The starting design was a nanobody that set all three of its CDR loops against a DUF2203 family protein from Chloroflexota, covering a patch of helices and the strands beside them.

Target sequence: MERRQFTLDEANALVPWLEETFQRLANMRREQTDAQSRLDELLEHRGSNGSSSSNETMQQAQGNVDRLARLMEEGFQDILAEGIIVRDVATGLVDFPSQREGREVFLCWIRGEEPIDFWHETNRGFAHRQPL

Starting nanobody: QVQLQESGGGLVQAGGSLRLSCAKSGRGYVILRMGWFRQAPGKEREFVAAINLYYLSTNYADSVKGRFTILRDKGMNTAYLQMNSLEPEDTAVYYCAAKELFRGRTGEYQFWGQGTQVTVSS

The two are predicted to dock like this:
């Protein structure tokens, strides 16, 4: 199946939304890390004491970890739904399929860049990107 | 925690086929990619194949291109490695691996199975 092809203007129009989305994902990842640490602490104490109120608190901690995983997956899928290829979620590196001189290339963007100023061949990556 | 369980290994004659499966279980992580690695006795572990669970893009080591195919199930809980035209040089322990969406560098895998033996006799 052919994938969505972006013009430079279309891709640039999505950059503010991508910045917001990656920031939200980063925030949720920090929150999930904290929830996982809380769960780990509770599991250590359960091995020592094993109370029923501890079990309910552990279930809530596990539920928070799971909920955040689902929310993060949803945010990632919102990016996919636009036809954008996410190369690295942690750094916010994406490729937009695009056309250049009659062939498919990738417009290359990483968090903090504005406007999109780089492209590369479909068989290359970030390290080989060229100025537009 | 994510757990990976390989199955489908065994003994097969050269030219034959095997299909490996890797079942993923566990909660709290979003898995972006599943892959297969192999290690023959006295050699370093080497990459075999990987599939991105969301984009479905695949990647293969040159030594297996055209012979091996990686697939995943619709529910994104199982990866398969179809191995055709097997050669004695494919003899190794095959390991399943998974990369979490938000952790590590591209190409780093955080979760590993225990391995399944594949032996190709001449």

CDR1 lay by the target's Gln32, Asp66 and Ala69, CDR2 reached from Glu73 to Val86, and CDR3 rested on a largely hydrophobic surface around Met72 and Val89. Numbering is sequential along each chain, with no antibody scheme. All structures and outcomes here are model predictions, untested by experiment. Each round was compared with the parent, the best design up to that point.

Round 1 tried p.Tyr54Gly in CDR2, where the tyrosine hydrogen-bonded to the target's Glu73 and packed against Glu73, Phe76, Gln77 and Leu80. The variant was predicted to bind far worse, and no reliable pose emerged. Removing the side chain probably emptied a central part of the interface.

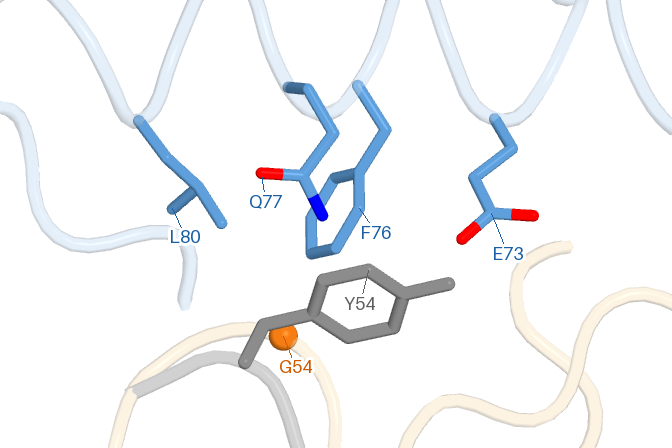
The p.Tyr54Gly site with target Glu73, Phe76, Gln77 and Leu80, showing the old side chain in gray, the new in orange and target residues in blue. The close-ups each come from a single predicted structure, whose polar contacts are dashed; a bond that most other predictions lack is treated as absent in the text.

Round 2 moved next door with p.Tyr55Lys. This tyrosine lay against the target's Leu80 and Ile85 and hydrogen-bonded to the backbone of Ile84 and Val86. The modelled interface deteriorated sharply, leaving the placement uncertain. A flexible, charged lysine is presumably a poor substitute for a ring on this nonpolar surface.

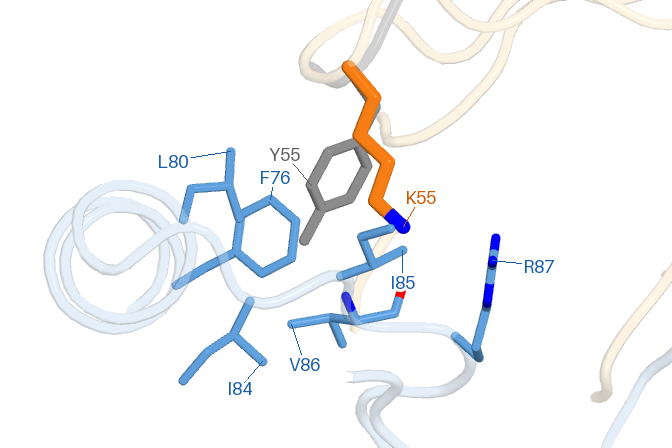
The p.Tyr55Lys variant laid onto the parent's pose, near target Leu80, Ile84, Ile85 and Val86.

In round 3, p.Tyr54Glu replaced the ring spanning the target's Glu73 to Leu80 with an acid. Predicted binding was much worse, without a dependable pose. Besides giving up aromatic packing, glutamate may have been repelled by Glu73.

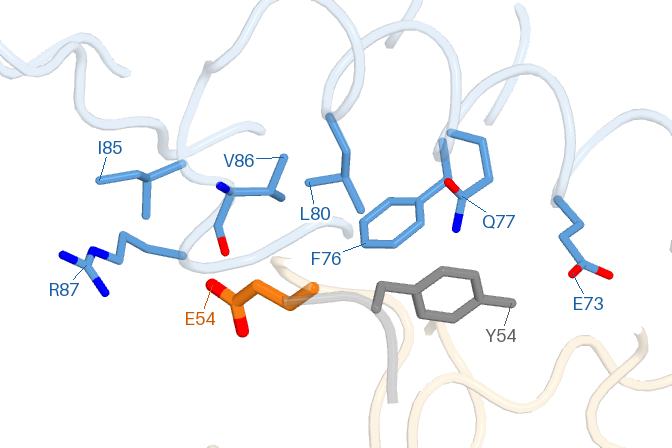
The p.Tyr54Glu site with target Glu73, Phe76, Gln77 and Leu80.

Round 4 tested p.Val30Ile in CDR1, where valine sat against the target's Ala69 and Glu73. The modelled interface deteriorated. Isoleucine kept Glu73 but traded Ala69 for Met72, suggesting that one extra carbon spoiled a close fit against the helix.

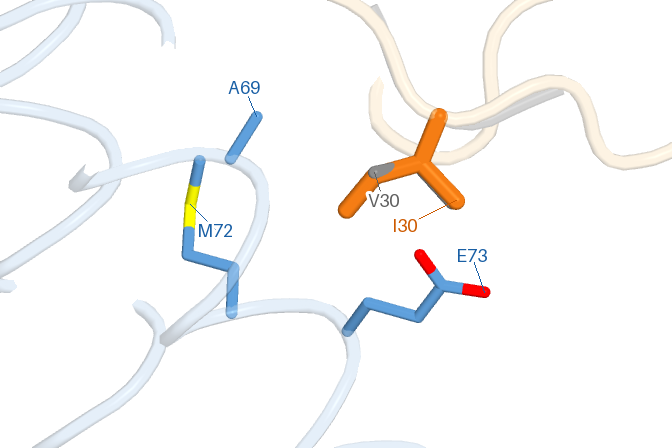
The p.Val30Ile site with target Ala69, Met72 and Glu73.

Round 5 brought p.Gly28Pro, at a glycine whose backbone hydrogen-bonded to the target's Gln32. This design was predicted to bind much worse. Proline touched Asp66, but the Gln32 bond vanished, the pose shifted, and the binder's Arg27 lost its packing and salt bridge with Asp66. Proline restricts the backbone and lacks an amide hydrogen, either of which could have upset the loop.

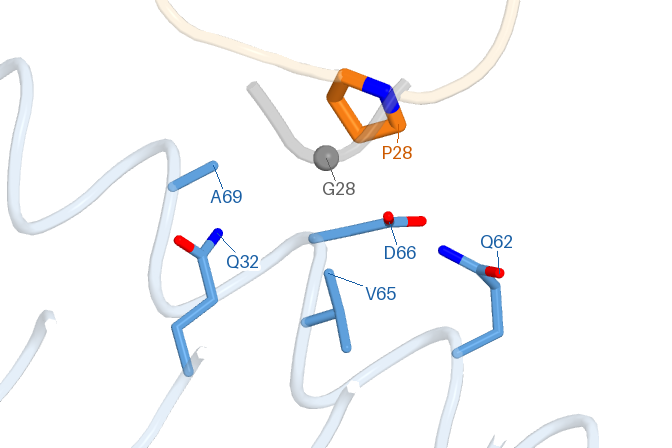
The p.Gly28Pro site with target Gln32, Gln62 and Asp66.

Round 6 introduced p.Tyr54Ile at the tyrosine that bonded to the target's Glu73 and leaned on Phe76, Gln77 and Leu80. The modelled interface deteriorated severely, and the nanobody could not be placed with confidence. Hydrophobicity alone was apparently insufficient: glycine, glutamate and isoleucine all lack tyrosine's flat ring and hydroxyl.

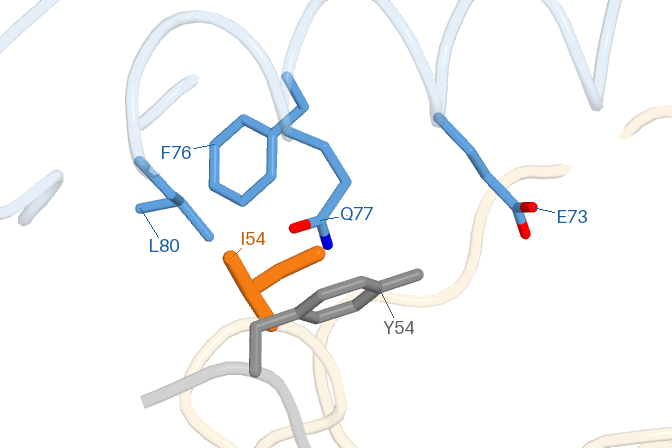
The p.Tyr54Ile site with target Glu73, Phe76, Gln77 and Leu80.

Round 7 made p.Gly104Ser, at a CDR3 glycine with no consistent target contact. The variant was predicted to bind better and became the parent. Serine only grazed the target's Asp88 and Ala90, but the binder's Glu100 gained a salt bridge to target Arg29, while Phe102 lost its backbone hydrogen bond to that arginine. Replacing a flexible glycine may have settled the loop in a more favorable shape.

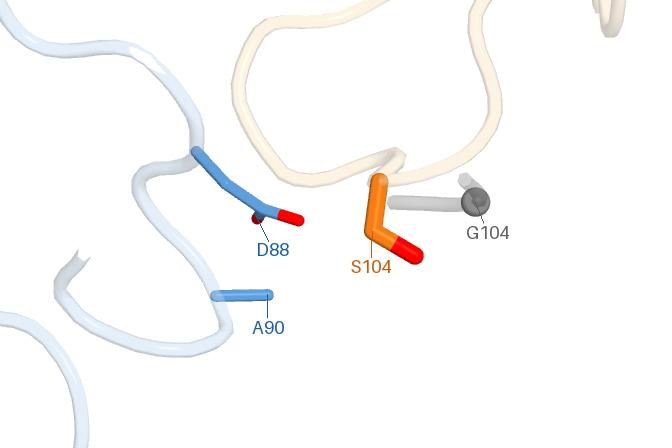
The p.Gly104Ser site with target Asp88 and Ala90.

In round 8, p.Tyr29Lys changed a CDR1 tyrosine that brushed the target's Gln36 and Ala69. Predicted binding fell steeply, and no trustworthy pose was found. Such light contacts hardly explain the loss; a positive charge near the target's Arg29 is one possible cause.

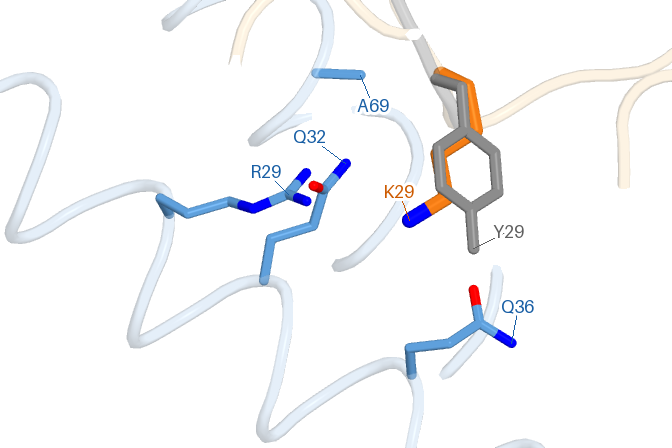
The p.Tyr29Lys variant laid onto the parent's pose, near target Arg29, Gln32, Gln36 and Ala69.

Round 9 reversed a charge with p.Lys99Glu, at a CDR3 lysine that had no stable contact with the target. The modelled interface improved, and the substitution was carried forward. Glutamate made no stable contact either, so any effect on loop shape or overall charge remains a guess.

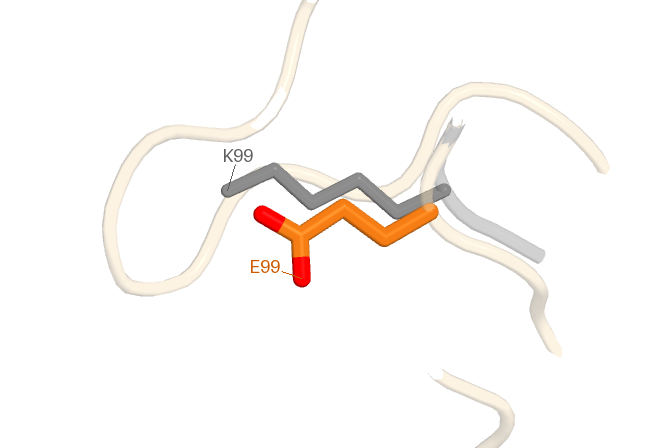
The p.Lys99Glu site, with no target residue close enough to be drawn.

Round 10 tried p.Gly28Ser at the glycine whose backbone bonded to the target's Gln32. Predicted binding was better, making this the new parent. Serine preserved that bond and added hydrogen bonds to Gln62 and Asp66. The binder's Tyr29 came to rest on Gln32, while Arg27 lost contact with Gln62. Unlike proline, serine probably reached these polar partners without distorting the backbone.

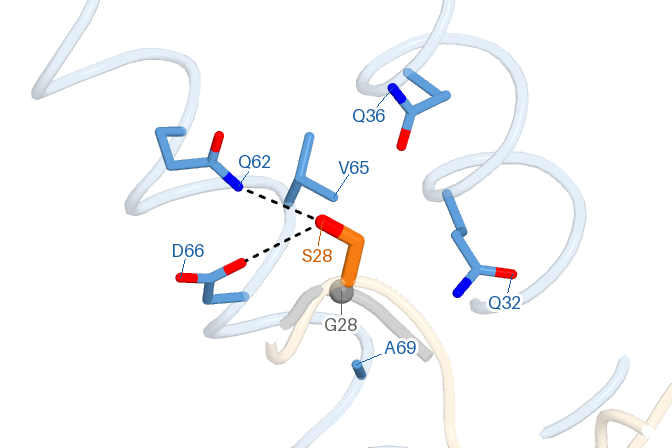
The p.Gly28Ser site with target Gln32, Gln62 and Asp66.

Round 11 tested p.Phe102Asn in CDR3. The phenylalanine nestled among the target's Leu25, Arg29, Met72, Val89 and Ala90, and in this parent its backbone again bonded to Arg29. The modelled interface deteriorated greatly. Asparagine kept only packing against Arg29. Elsewhere, the binder's Tyr29 lost its packing on Gln32, Tyr54 its packing on Glu73, and Arg103 its bond to Arg87. A small polar group evidently could not fill this hydrophobic site.

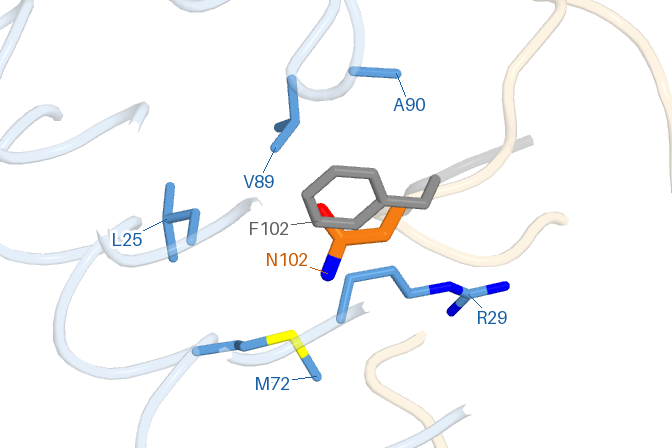
The p.Phe102Asn site with target Leu25, Arg29, Met72, Val89 and Ala90.

In round 12, p.Tyr29Ser removed the ring now resting on the target's Gln32. Predicted binding was about the same, so the parent stayed. Serine just reached Ala69, and the binder's Ser28 lost its bond to Gln62. The ring seemed dispensable, which points to lysine itself as the problem in round 8.

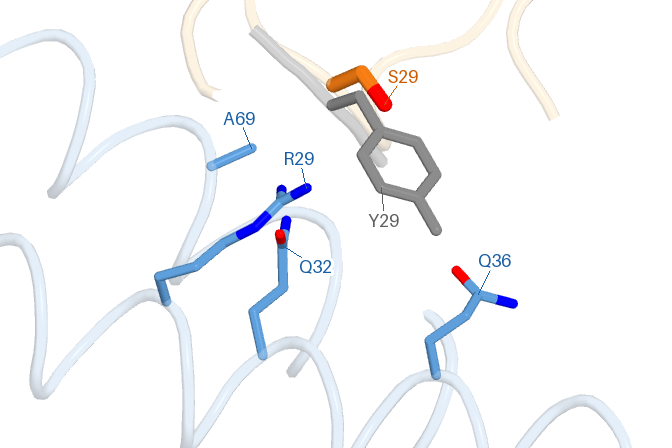
The p.Tyr29Ser site with target Arg29, Gln32, Gln36 and Ala69.

Round 13 made p.Arg103Ser, at a CDR3 arginine that hydrogen-bonded to the backbone of the target's Arg87. The modelled interface was essentially unchanged in quality, and the substitution was not kept. Serine had no lasting contact, implying that the arginine's bond contributed little.

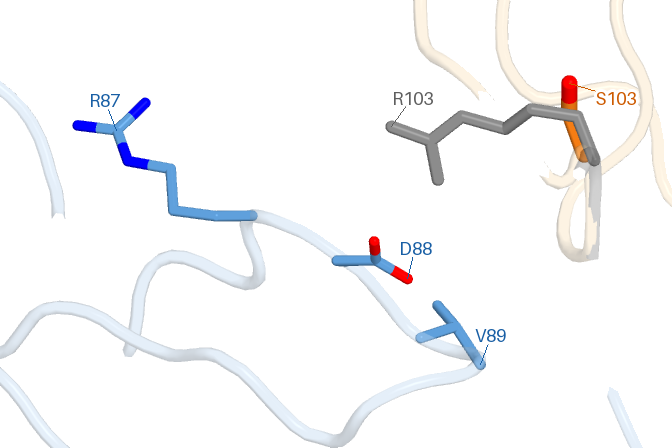
The p.Arg103Ser site with target Arg87, Asp88 and Val89.

Round 14 applied p.Leu101Gln to the CDR3 leucine tucked against the target's Phe76 and Val89. The design was predicted to bind far worse and had no convincing pose. Glutamine is similar in size, so the likely cost was burying a polar amide against nonpolar side chains.

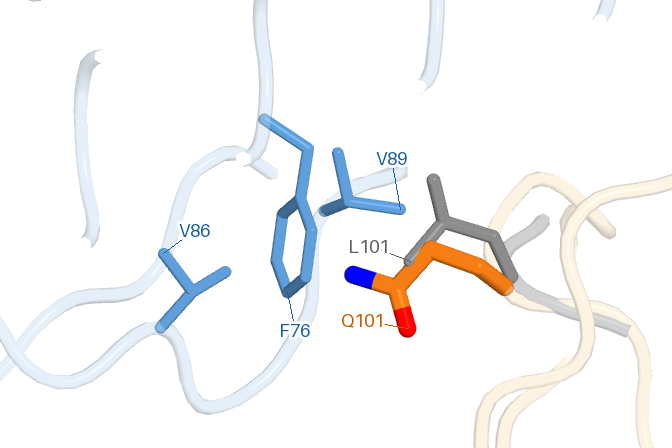
The p.Leu101Gln site with target Phe76, Val86 and Val89.

Round 15 put p.Tyr29Asn in place of the ring on the target's Gln32. Predicted binding held roughly level, and the parent was retained. Asparagine skimmed Ala69. The binder's Leu32 lost contact with Phe76 and Phe102 with Ala90, while Arg103 gave up its Arg87 bond and approached the like-charged target Arg29. As with serine, a small neutral residue appeared tolerable here.

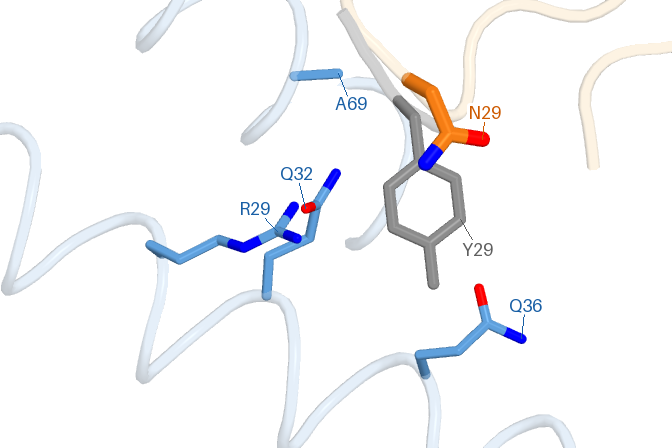
The p.Tyr29Asn site with target Arg29, Gln32, Gln36 and Ala69.

Round 16 used p.Phe102Tyr to add a hydroxyl to the ring lodged among the target's Leu25, Arg29, Met72, Val89 and Ala90. The variant was predicted to bind about as well as the parent and was not adopted. Tyrosine kept the packing but exchanged the backbone bond to Arg29 for a bond to the backbone of Ala26. The binder's Arg105 gained packing and a salt bridge with Asp88, while Arg103 lost its Arg87 bond. Preserved aromatic packing probably mattered more than these polar exchanges.

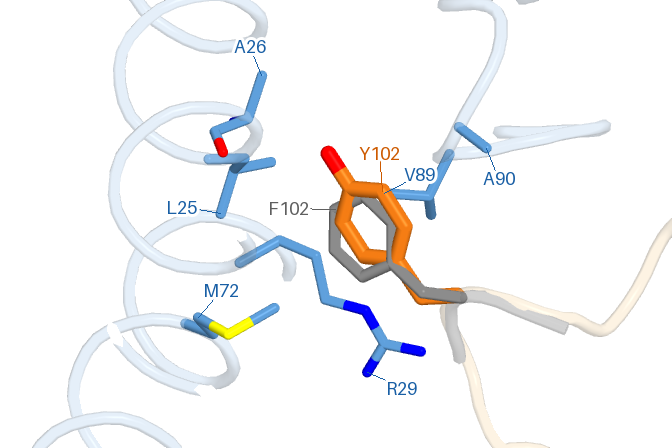
The p.Phe102Tyr site with target Leu25, Ala26, Arg29, Met72, Val89 and Ala90.

The best design overall came from round 10 and carried p.Gly28Ser, p.Lys99Glu and p.Gly104Ser. It was predicted to bind far better than the start, with a confidently modelled interface.

Final nanobody: QVQLQESGGGLVQAGGSLRLSCAKSGRSYVILRMGWFRQAPGKEREFVAAINLYYLSTNYADSVKGRFTILRDKGMNTAYLQMNSLEPEDTAVYYCAAEELFRSRTGEYQFWGQGTQVTVSS

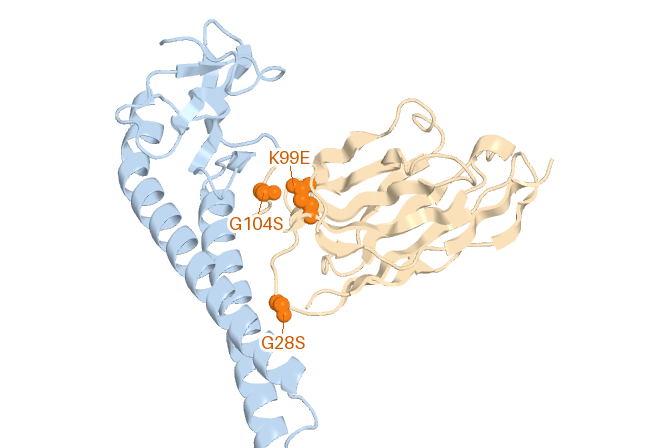
The whole final complex, with the target in pale blue, the binder in pale orange and the side chains that differ from the start as orange spheres.

Against this target, the predictions favor a binder built on four largely hydrophobic anchors: Tyr54 across the target's Glu73, Phe76 and Leu80; Tyr55 by Leu80 and Ile85; Leu101 against Phe76 and Val89; and phenylalanine or tyrosine at 102 among Leu25, Met72 and Val89. Around them, they favor a compact Val30, a small hydrogen-bonding Ser28 facing the target's Gln62 and Asp66, and Glu99 and Ser104 in CDR3, whose benefits seem indirect. Binder position 29 tolerates serine or asparagine, and 103 tolerates serine. The changes to avoid are losing an anchor's ring, making Leu101 polar, enlarging Val30 to isoleucine, and placing proline at 28 or lysine at 29.